Researcher: The site on this Paenibacillus ABM domain-containing protein mixes greasy side chains, acidic ones and an exposed strand backbone. How does a minibinder satisfy such different chemistry at once?

The target is: MFVKMYIYHVNLTRIAEYEKIMERADKLYKRYVNYELFYMESEEDPGKFIEVQTYASEELYEIGHKLINKDPEFMDLYQSFEAVLAPHNKEIHEETLRDH

The starting binder is: MRRGKARKLKLRISKENPREDLEELLEEFEERYESGEYTDSEILALLAGVIFLAKEYLPDVTEEDLKKFMKVADDPEKAFDFLRRVLSR

A model of the two together, with the target as the first chain:
């Protein structure tokens, strides 16, 4: 299994937009790769999200993302995602786990 | 039957009692998995989220624990057992 995890803060006034962006992203990704997506909103720190993506292997992740990166919709999605991040905390913490 | 959408969850992990909150989250996920709400691949993704949250909130959880989780992350029962051991330390 290959895991990507992201932690970031979404602008509190744009969470509904964020959720629609995540739905669009899931549809785009699933055109190219079989993966699981969950995202979790913190009740104790509103606007903080933890996003988890899992893939059967790193190879499937890499092949899928080469195709995703070529899709014109991906650039629009990424720009939309950056736009909904909290204006004073746009950091995205990323972790990667891979099987040995 | 399938949700057909990216799955949103609510997460309650406080700085005051993070270990207890993670144990409750793990128990909730196990109950839902046993009731048939999640496929094996779905529950394994959620459990990957649990080990990452454990590393974020618990000072005794390290990158080595994450690597050990990945060795059992093809079997939900083994993954649950591993996480219960980590959270009970």
């Amino acid at each position: 299994m290959f895991v990507k995890m992201y932690i970031y803060h979404v602008n509190l006034t744009r969470i509904a937009e964020y959720e629609k962006i995540m739905e669009r992203a899931d549809k785009l990704y699933k055109r190219y790769v079989n993966y699981e997506l969950f995202y979790m909103e913190s009740e104790e720190d509103p606007g903080k999200f933890i996003e988890v993506q899992t893939y059967a292997s790193e190879e499937l992740y890499e092949i899928g993302h080469k195709l995703i990166n070529k899709d014109p919709e991906f650039m629009d999605l990424y720009q939309s995602f950056e736009a909904v991040l909290a204006p004073h905390n746009k950091e995205i913490h990323e972790e990667t786990l891979r099987d040995h | 039957m399938r949700r057909g959408k990216a799955r949103k969850l609510k997460l309650r992990i406080s700085k005051e009692n993070p270990r207890e909150d993670l144990e409750e989250l793990l128990e909730e996920f196990e109950e839902r998995y046993e009731s048939g709400e999640y496929t094996d691949s779905e529950i394994l993704a959620l459990l990957a989220g649990v080990i990452f949250l454990a590393k974020e909130y618990l000072p005794d959880v390290t990158e080595e624990d994450l690597k050990k989780f990945m060795k059992v992350a093809d079997d939900p029962e083994k993954a649950f057992d591993f996480l219960r051991r980590v959270l009970s330390r």

Modeller: It pairs a strand with the target's and lays helices across the sheet. These structures and all binding effects are computed, with nothing made or measured. Each mutant is compared with the template, the best design so far.

Researcher: How do alanine 45 to serine and leucine 53 to isoleucine, in the binder's second helix, change affinity?

Modeller: They probably leave it about unchanged, so the template stays. Ser45 adds a hydrogen bond to target Thr54, and Ile53 still meets target Ile50, but some packing elsewhere disappears.

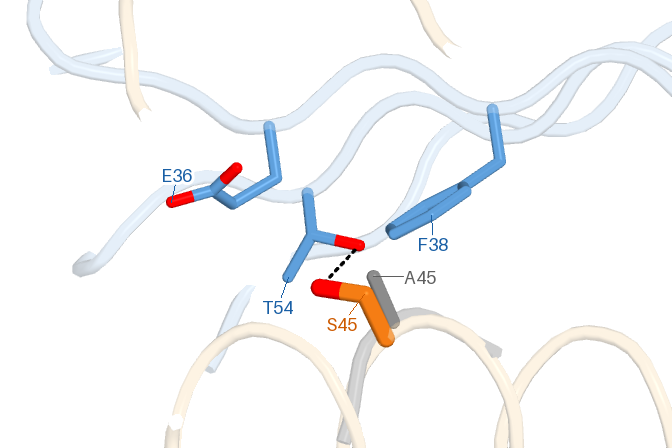
Alanine 45 to serine, old side chain gray and new orange, with target Glu36, Phe38 and Thr54 in blue. Each close-up shows one of several predicted models, with close polar atoms joined by dashes; some don't hold up in repeat predictions, and the text doesn't count them.

Researcher: Where does isoleucine 13 to valine stand against the template?

Modeller: Behind it in predicted binding. Either loop residue only grazes target Glu44. The cost may be indirect, since binder Leu11 loses target Met40 and binder Lys55 loses its salt bridge to target Glu95.

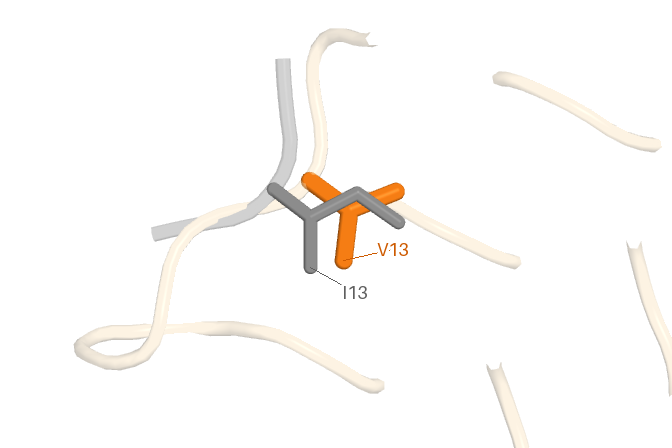
Isoleucine 13 to valine, with no target residue near enough to draw.

Researcher: How would leucine 9 to histidine with arginine 12 to glutamate change the interaction?

Modeller: It would weaken greatly, in the prediction, and no reliable binding arrangement emerges. Leu9 pairs with the target strand and covers its Met40, while Arg12 lies near target Glu43 and Glu44. Burying a polar ring or adding acid beside acids could each be responsible.

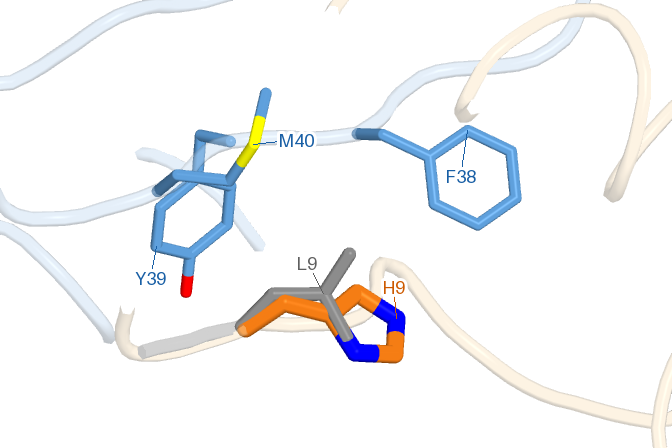
Leucine 9 to histidine, with target Phe38, Tyr39 and Met40.

Researcher: Is binding lower or higher after arginine 12 to glutamate with leucine 46 to isoleucine?

Modeller: Much lower, as modelled. Ile46 still rests on target Phe38, but binder Leu9 loses its backbone hydrogen bond to target Glu41. Glu12 is again a suspect, though neither mutant isolates it.

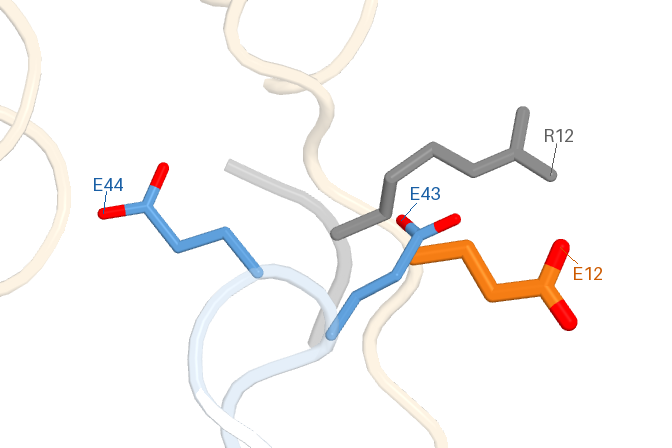
Arginine 12 to glutamate, with target Glu43 and Glu44.

Researcher: Are glutamate 42 to tyrosine and methionine 70 to tyrosine expected to increase affinity?

Modeller: No, a large decrease is expected. Tyr42 gives up target Phe38. In the third helix, Tyr70 hydrogen-bonds to the backbone of target Met1 but loses target Val3. Either ring may fit poorly.

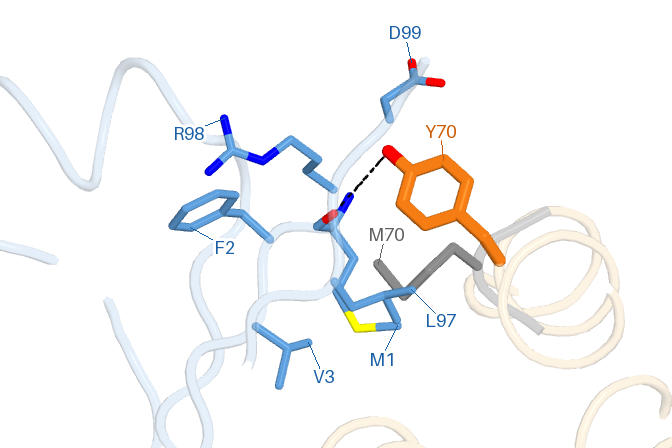
Methionine 70 to tyrosine, with target Met1, Val3, Leu97, Arg98 and Asp99.

Researcher: Say whether methionine 70 to phenylalanine alone raises binding.

Modeller: It doesn't; predicted binding falls sharply. Like tyrosine, phenylalanine loses target Val3 and gains Asp99. I infer that flexible methionine fits between the target's chain ends better than a rigid ring.

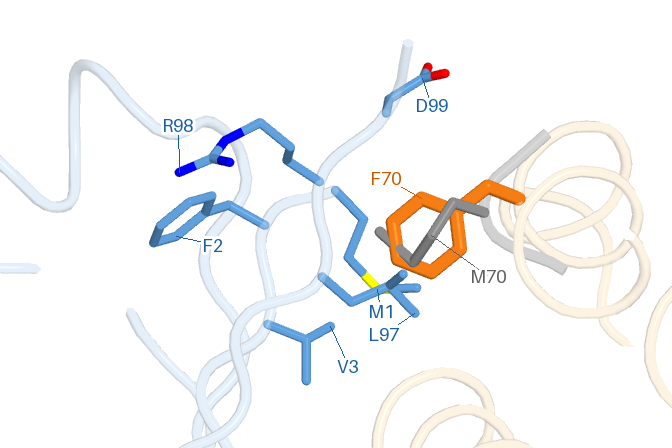
Methionine 70 to phenylalanine, with target Met1, Val3, Leu97, Arg98 and Asp99.

Researcher: How does isoleucine 13 to tyrosine change affinity?

Modeller: It probably lowers it greatly, and the prediction cannot place the binder reliably. Ile13 hardly reaches the target, so its contacts don't explain this. Since valine also does worse, isoleucine may support the loop's shape.

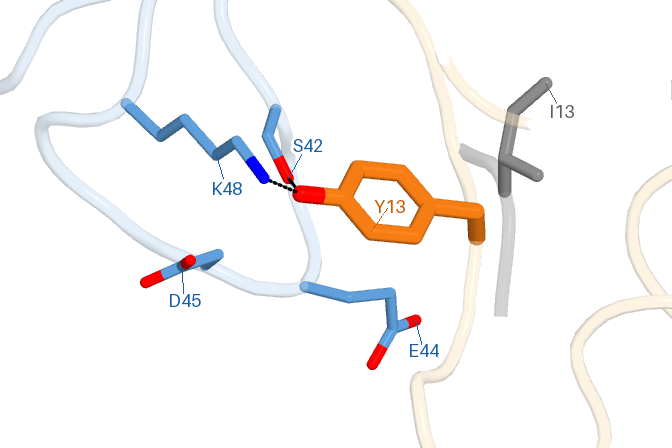
Isoleucine 13 to tyrosine, with target Ser42, Glu44, Asp45 and Lys48.

Researcher: Where does serine 41 to glutamate stand?

Modeller: Behind the template in computed binding. Ser41, in the second helix, hydrogen-bonds to target Glu36 and sits against it. Glutamate only brushes that residue, so losing close contact may be the cost.

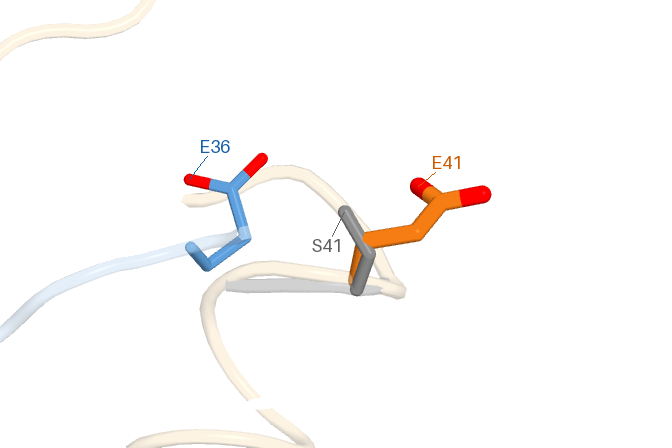
Serine 41 to glutamate, with target Glu36.

Researcher: How would lysine 8 to tyrosine change the interaction?

Modeller: It is predicted to strengthen it, and this mutant becomes the template. On the binder's strand, Lys8 forms salt bridges with target Glu19 and Glu41. Tyrosine gives those up but keeps the packing there and on target Tyr39, hydrogen-bonds to Glu41 and reaches target Phe49. A broad ring with a polar tip plausibly offers more than ion pairs that compete with water.

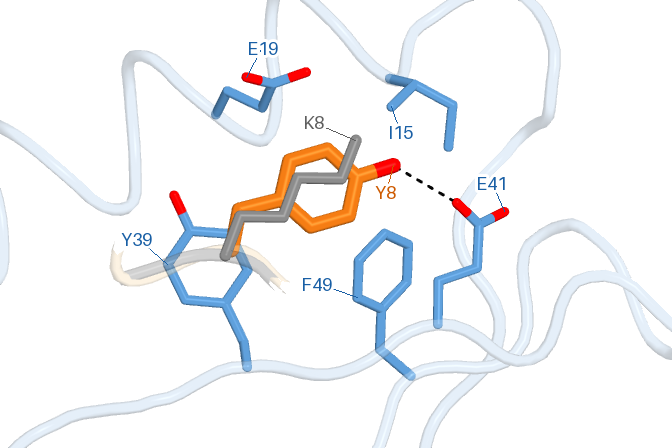
Lysine 8 to tyrosine, with target Glu19, Tyr39, Glu41 and Phe49.

Researcher: Is binding lower or higher after lysine 55 to arginine?

Modeller: Higher, as modelled, and the mutation is kept. In the current template, Lys55 on the second helix scarcely reaches target Glu95. Arginine forms a salt bridge with it, probably helped by its longer reach, although binder Glu56 loses its bridge to target Lys48.

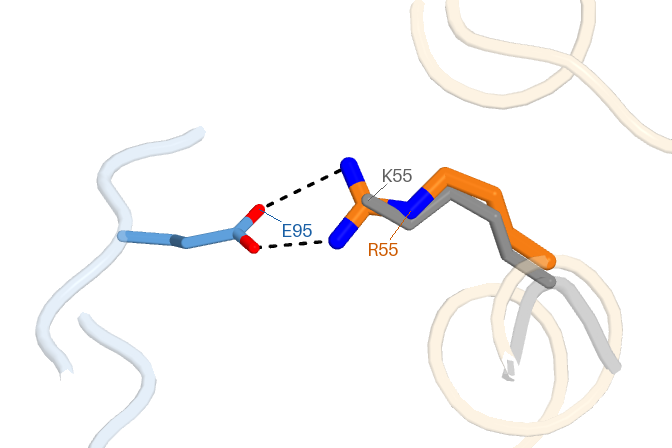
Lysine 55 to arginine, with target Glu95.

Researcher: Are tyrosine 8 to lysine and phenylalanine 52 to methionine expected to increase affinity?

Modeller: No, a decrease is expected. Lys8 regains its salt bridges but loses target Phe49. Met52, in the second helix, leaves target Ile7 and Ile50 for Val3, Thr96 and Leu97. Undoing Tyr8 probably contributes, leaving methionine's share uncertain.

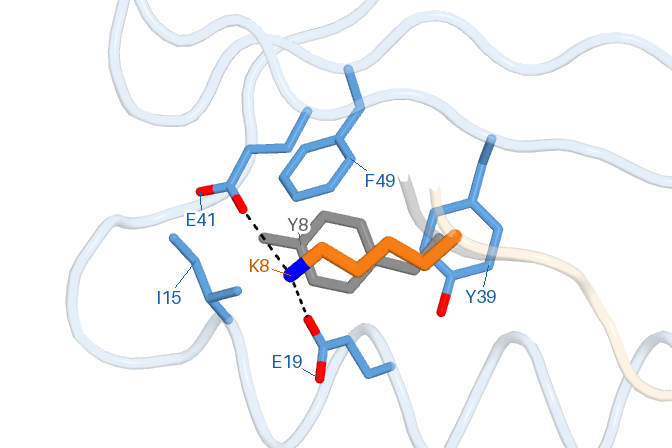
Tyrosine 8 to lysine, with target Glu19, Tyr39, Glu41 and Phe49.

Researcher: Say whether glutamate 42 to serine with arginine 55 to lysine raises binding.

Modeller: It doesn't; computed binding drops steeply. Ser42 replaces a like-charge approach to target Glu36 with a hydrogen bond, while Lys55 loses the bridge to target Glu95. That reversal probably hurts, but serine, a poor helix former, may too.

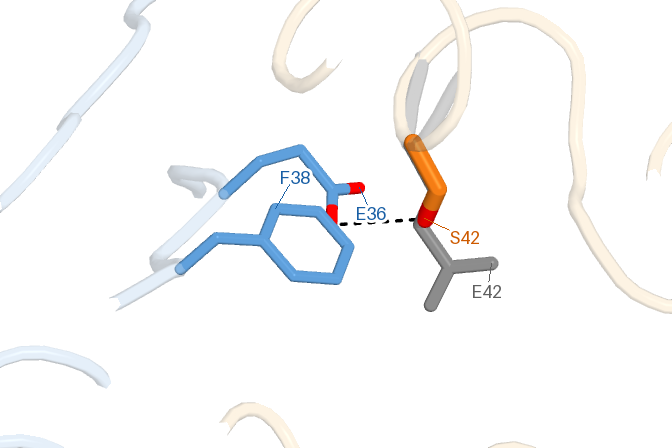
Glutamate 42 to serine, with target Glu36 and Phe38.

Researcher: How does alanine 45 to serine change affinity on its own?

Modeller: The prediction is that it lowers it. Serine keeps the packing on target Phe38 and Thr54 and hydrogen-bonds to Thr54, while binder Arg7 loses its salt bridge to target Asp26. Neither Ser45 mutant gains, so the new bond may not repay stripping water from the hydroxyl.

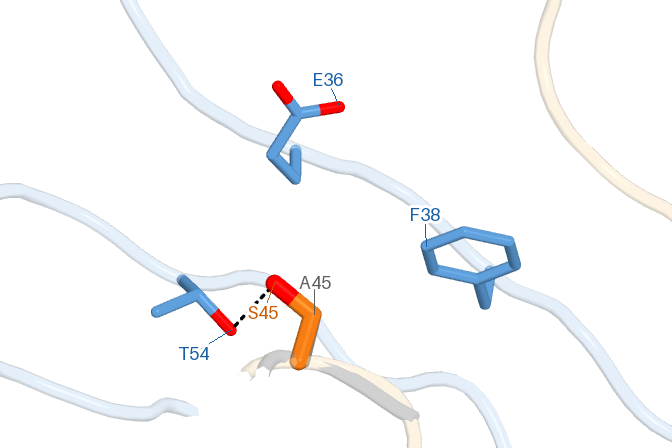
Alanine 45 to serine, with target Glu36, Phe38 and Thr54.

Researcher: Where does alanine 6 to histidine with leucine 46 to aspartate stand?

Modeller: Far behind the template in predicted binding. His6, in a loop, finds no lasting contact. Asp46 puts a charge against target Phe38, where leucine offers a greasy surface. That seems the likelier cause, though the mutations aren't separated.

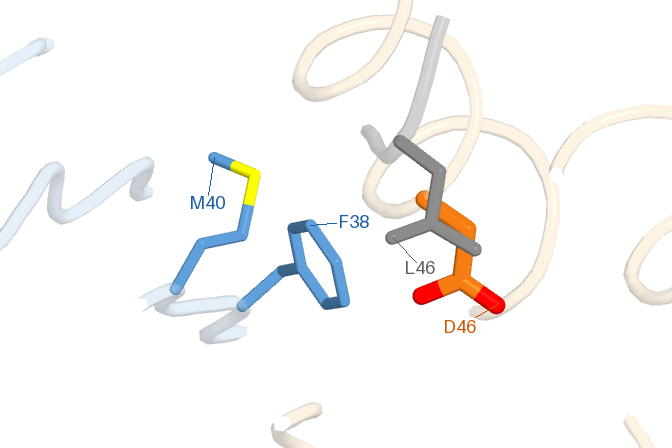
Leucine 46 to aspartate, with target Phe38 and Met40.

Researcher: How would leucine 11 to isoleucine with phenylalanine 52 to tyrosine change the interaction?

Modeller: They would strengthen it, as modelled, and both enter the template. Ile11 keeps the packing on target Met40 and the backbone bonds to Glu41 and Glu43. Tyr52 covers the same target residues as phenylalanine: Met5, Ile7, Ile50 and Glu95. The contacts don't explain the gain. Isoleucine suits strands and tyrosine suits a greasy patch with a polar rim, but neither can be credited alone.

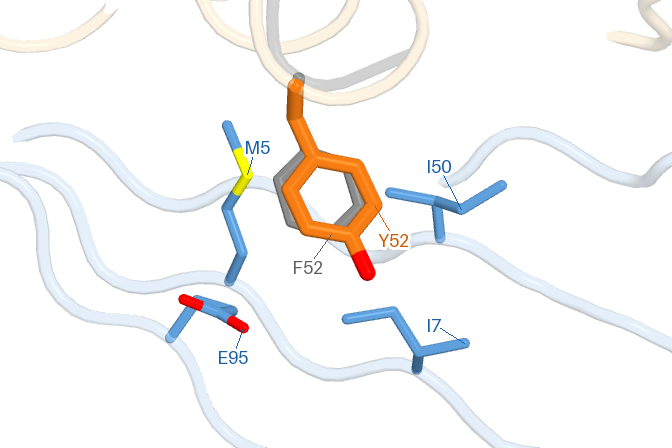
Phenylalanine 52 to tyrosine, with target Met5, Ile7, Ile50 and Glu95.

Researcher: Is binding lower or higher after serine 41 to aspartate?

Modeller: Neither; it is predicted to be essentially the same, so serine stays. Aspartate loses the hydrogen bond but remains against target Glu36 despite their like charges. Repulsion alone therefore seems not to explain glutamate's earlier result.

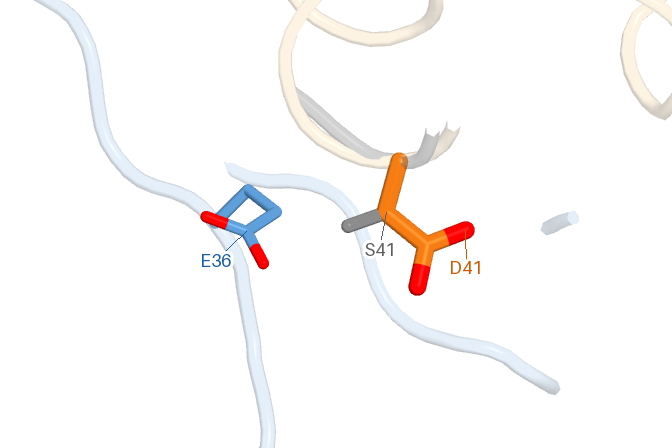
Serine 41 to aspartate, with target Glu36.

Researcher: Is serine 41 to lysine expected to increase affinity?

Modeller: No, essentially no change is expected, and the template stays. Lysine lies against target Glu36 without forming a salt bridge. Across these variants, staying in contact seems to matter more than charge.

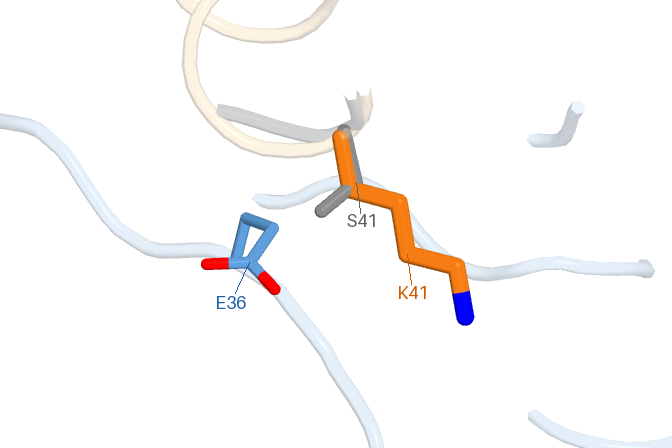
Serine 41 to lysine, with target Glu36.

Researcher: Which design is best overall?

Modeller: The one carrying lysine 8 to tyrosine, leucine 11 to isoleucine, phenylalanine 52 to tyrosine and lysine 55 to arginine. It is predicted to bind far better than the start, with a confidently modelled interface.

Its sequence is: MRRGKARYLKIRISKENPREDLEELLEEFEERYESGEYTDSEILALLAGVIYLAREYLPDVTEEDLKKFMKVADDPEKAFDFLRRVLSR

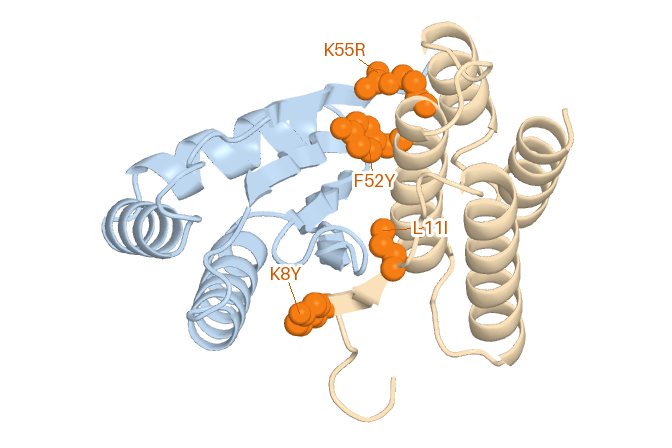
The final complex, target pale blue and binder pale orange, with side chains changed from the start as orange spheres.

Researcher: What does this target want from a binder?

Modeller: The predictions favor a strand whose Leu9 and Ile11 pair with the target's backbone and cover its Met40, with Tyr8 reaching target Phe49. On the helices, they favor small Ala45 and greasy Leu46 against target Phe38, an aromatic residue at 52 over the hydrophobic sheet, Arg55 for target Glu95, and flexible Met70 by the target's chain ends. Binder position 41 accepts serine, aspartate or lysine.

They disfavor rings at 70, glutamate at 41, and valine or tyrosine in place of Ile13. Histidine at 9 and acids at 12 or 46 also look risky, though that evidence comes only from paired mutations.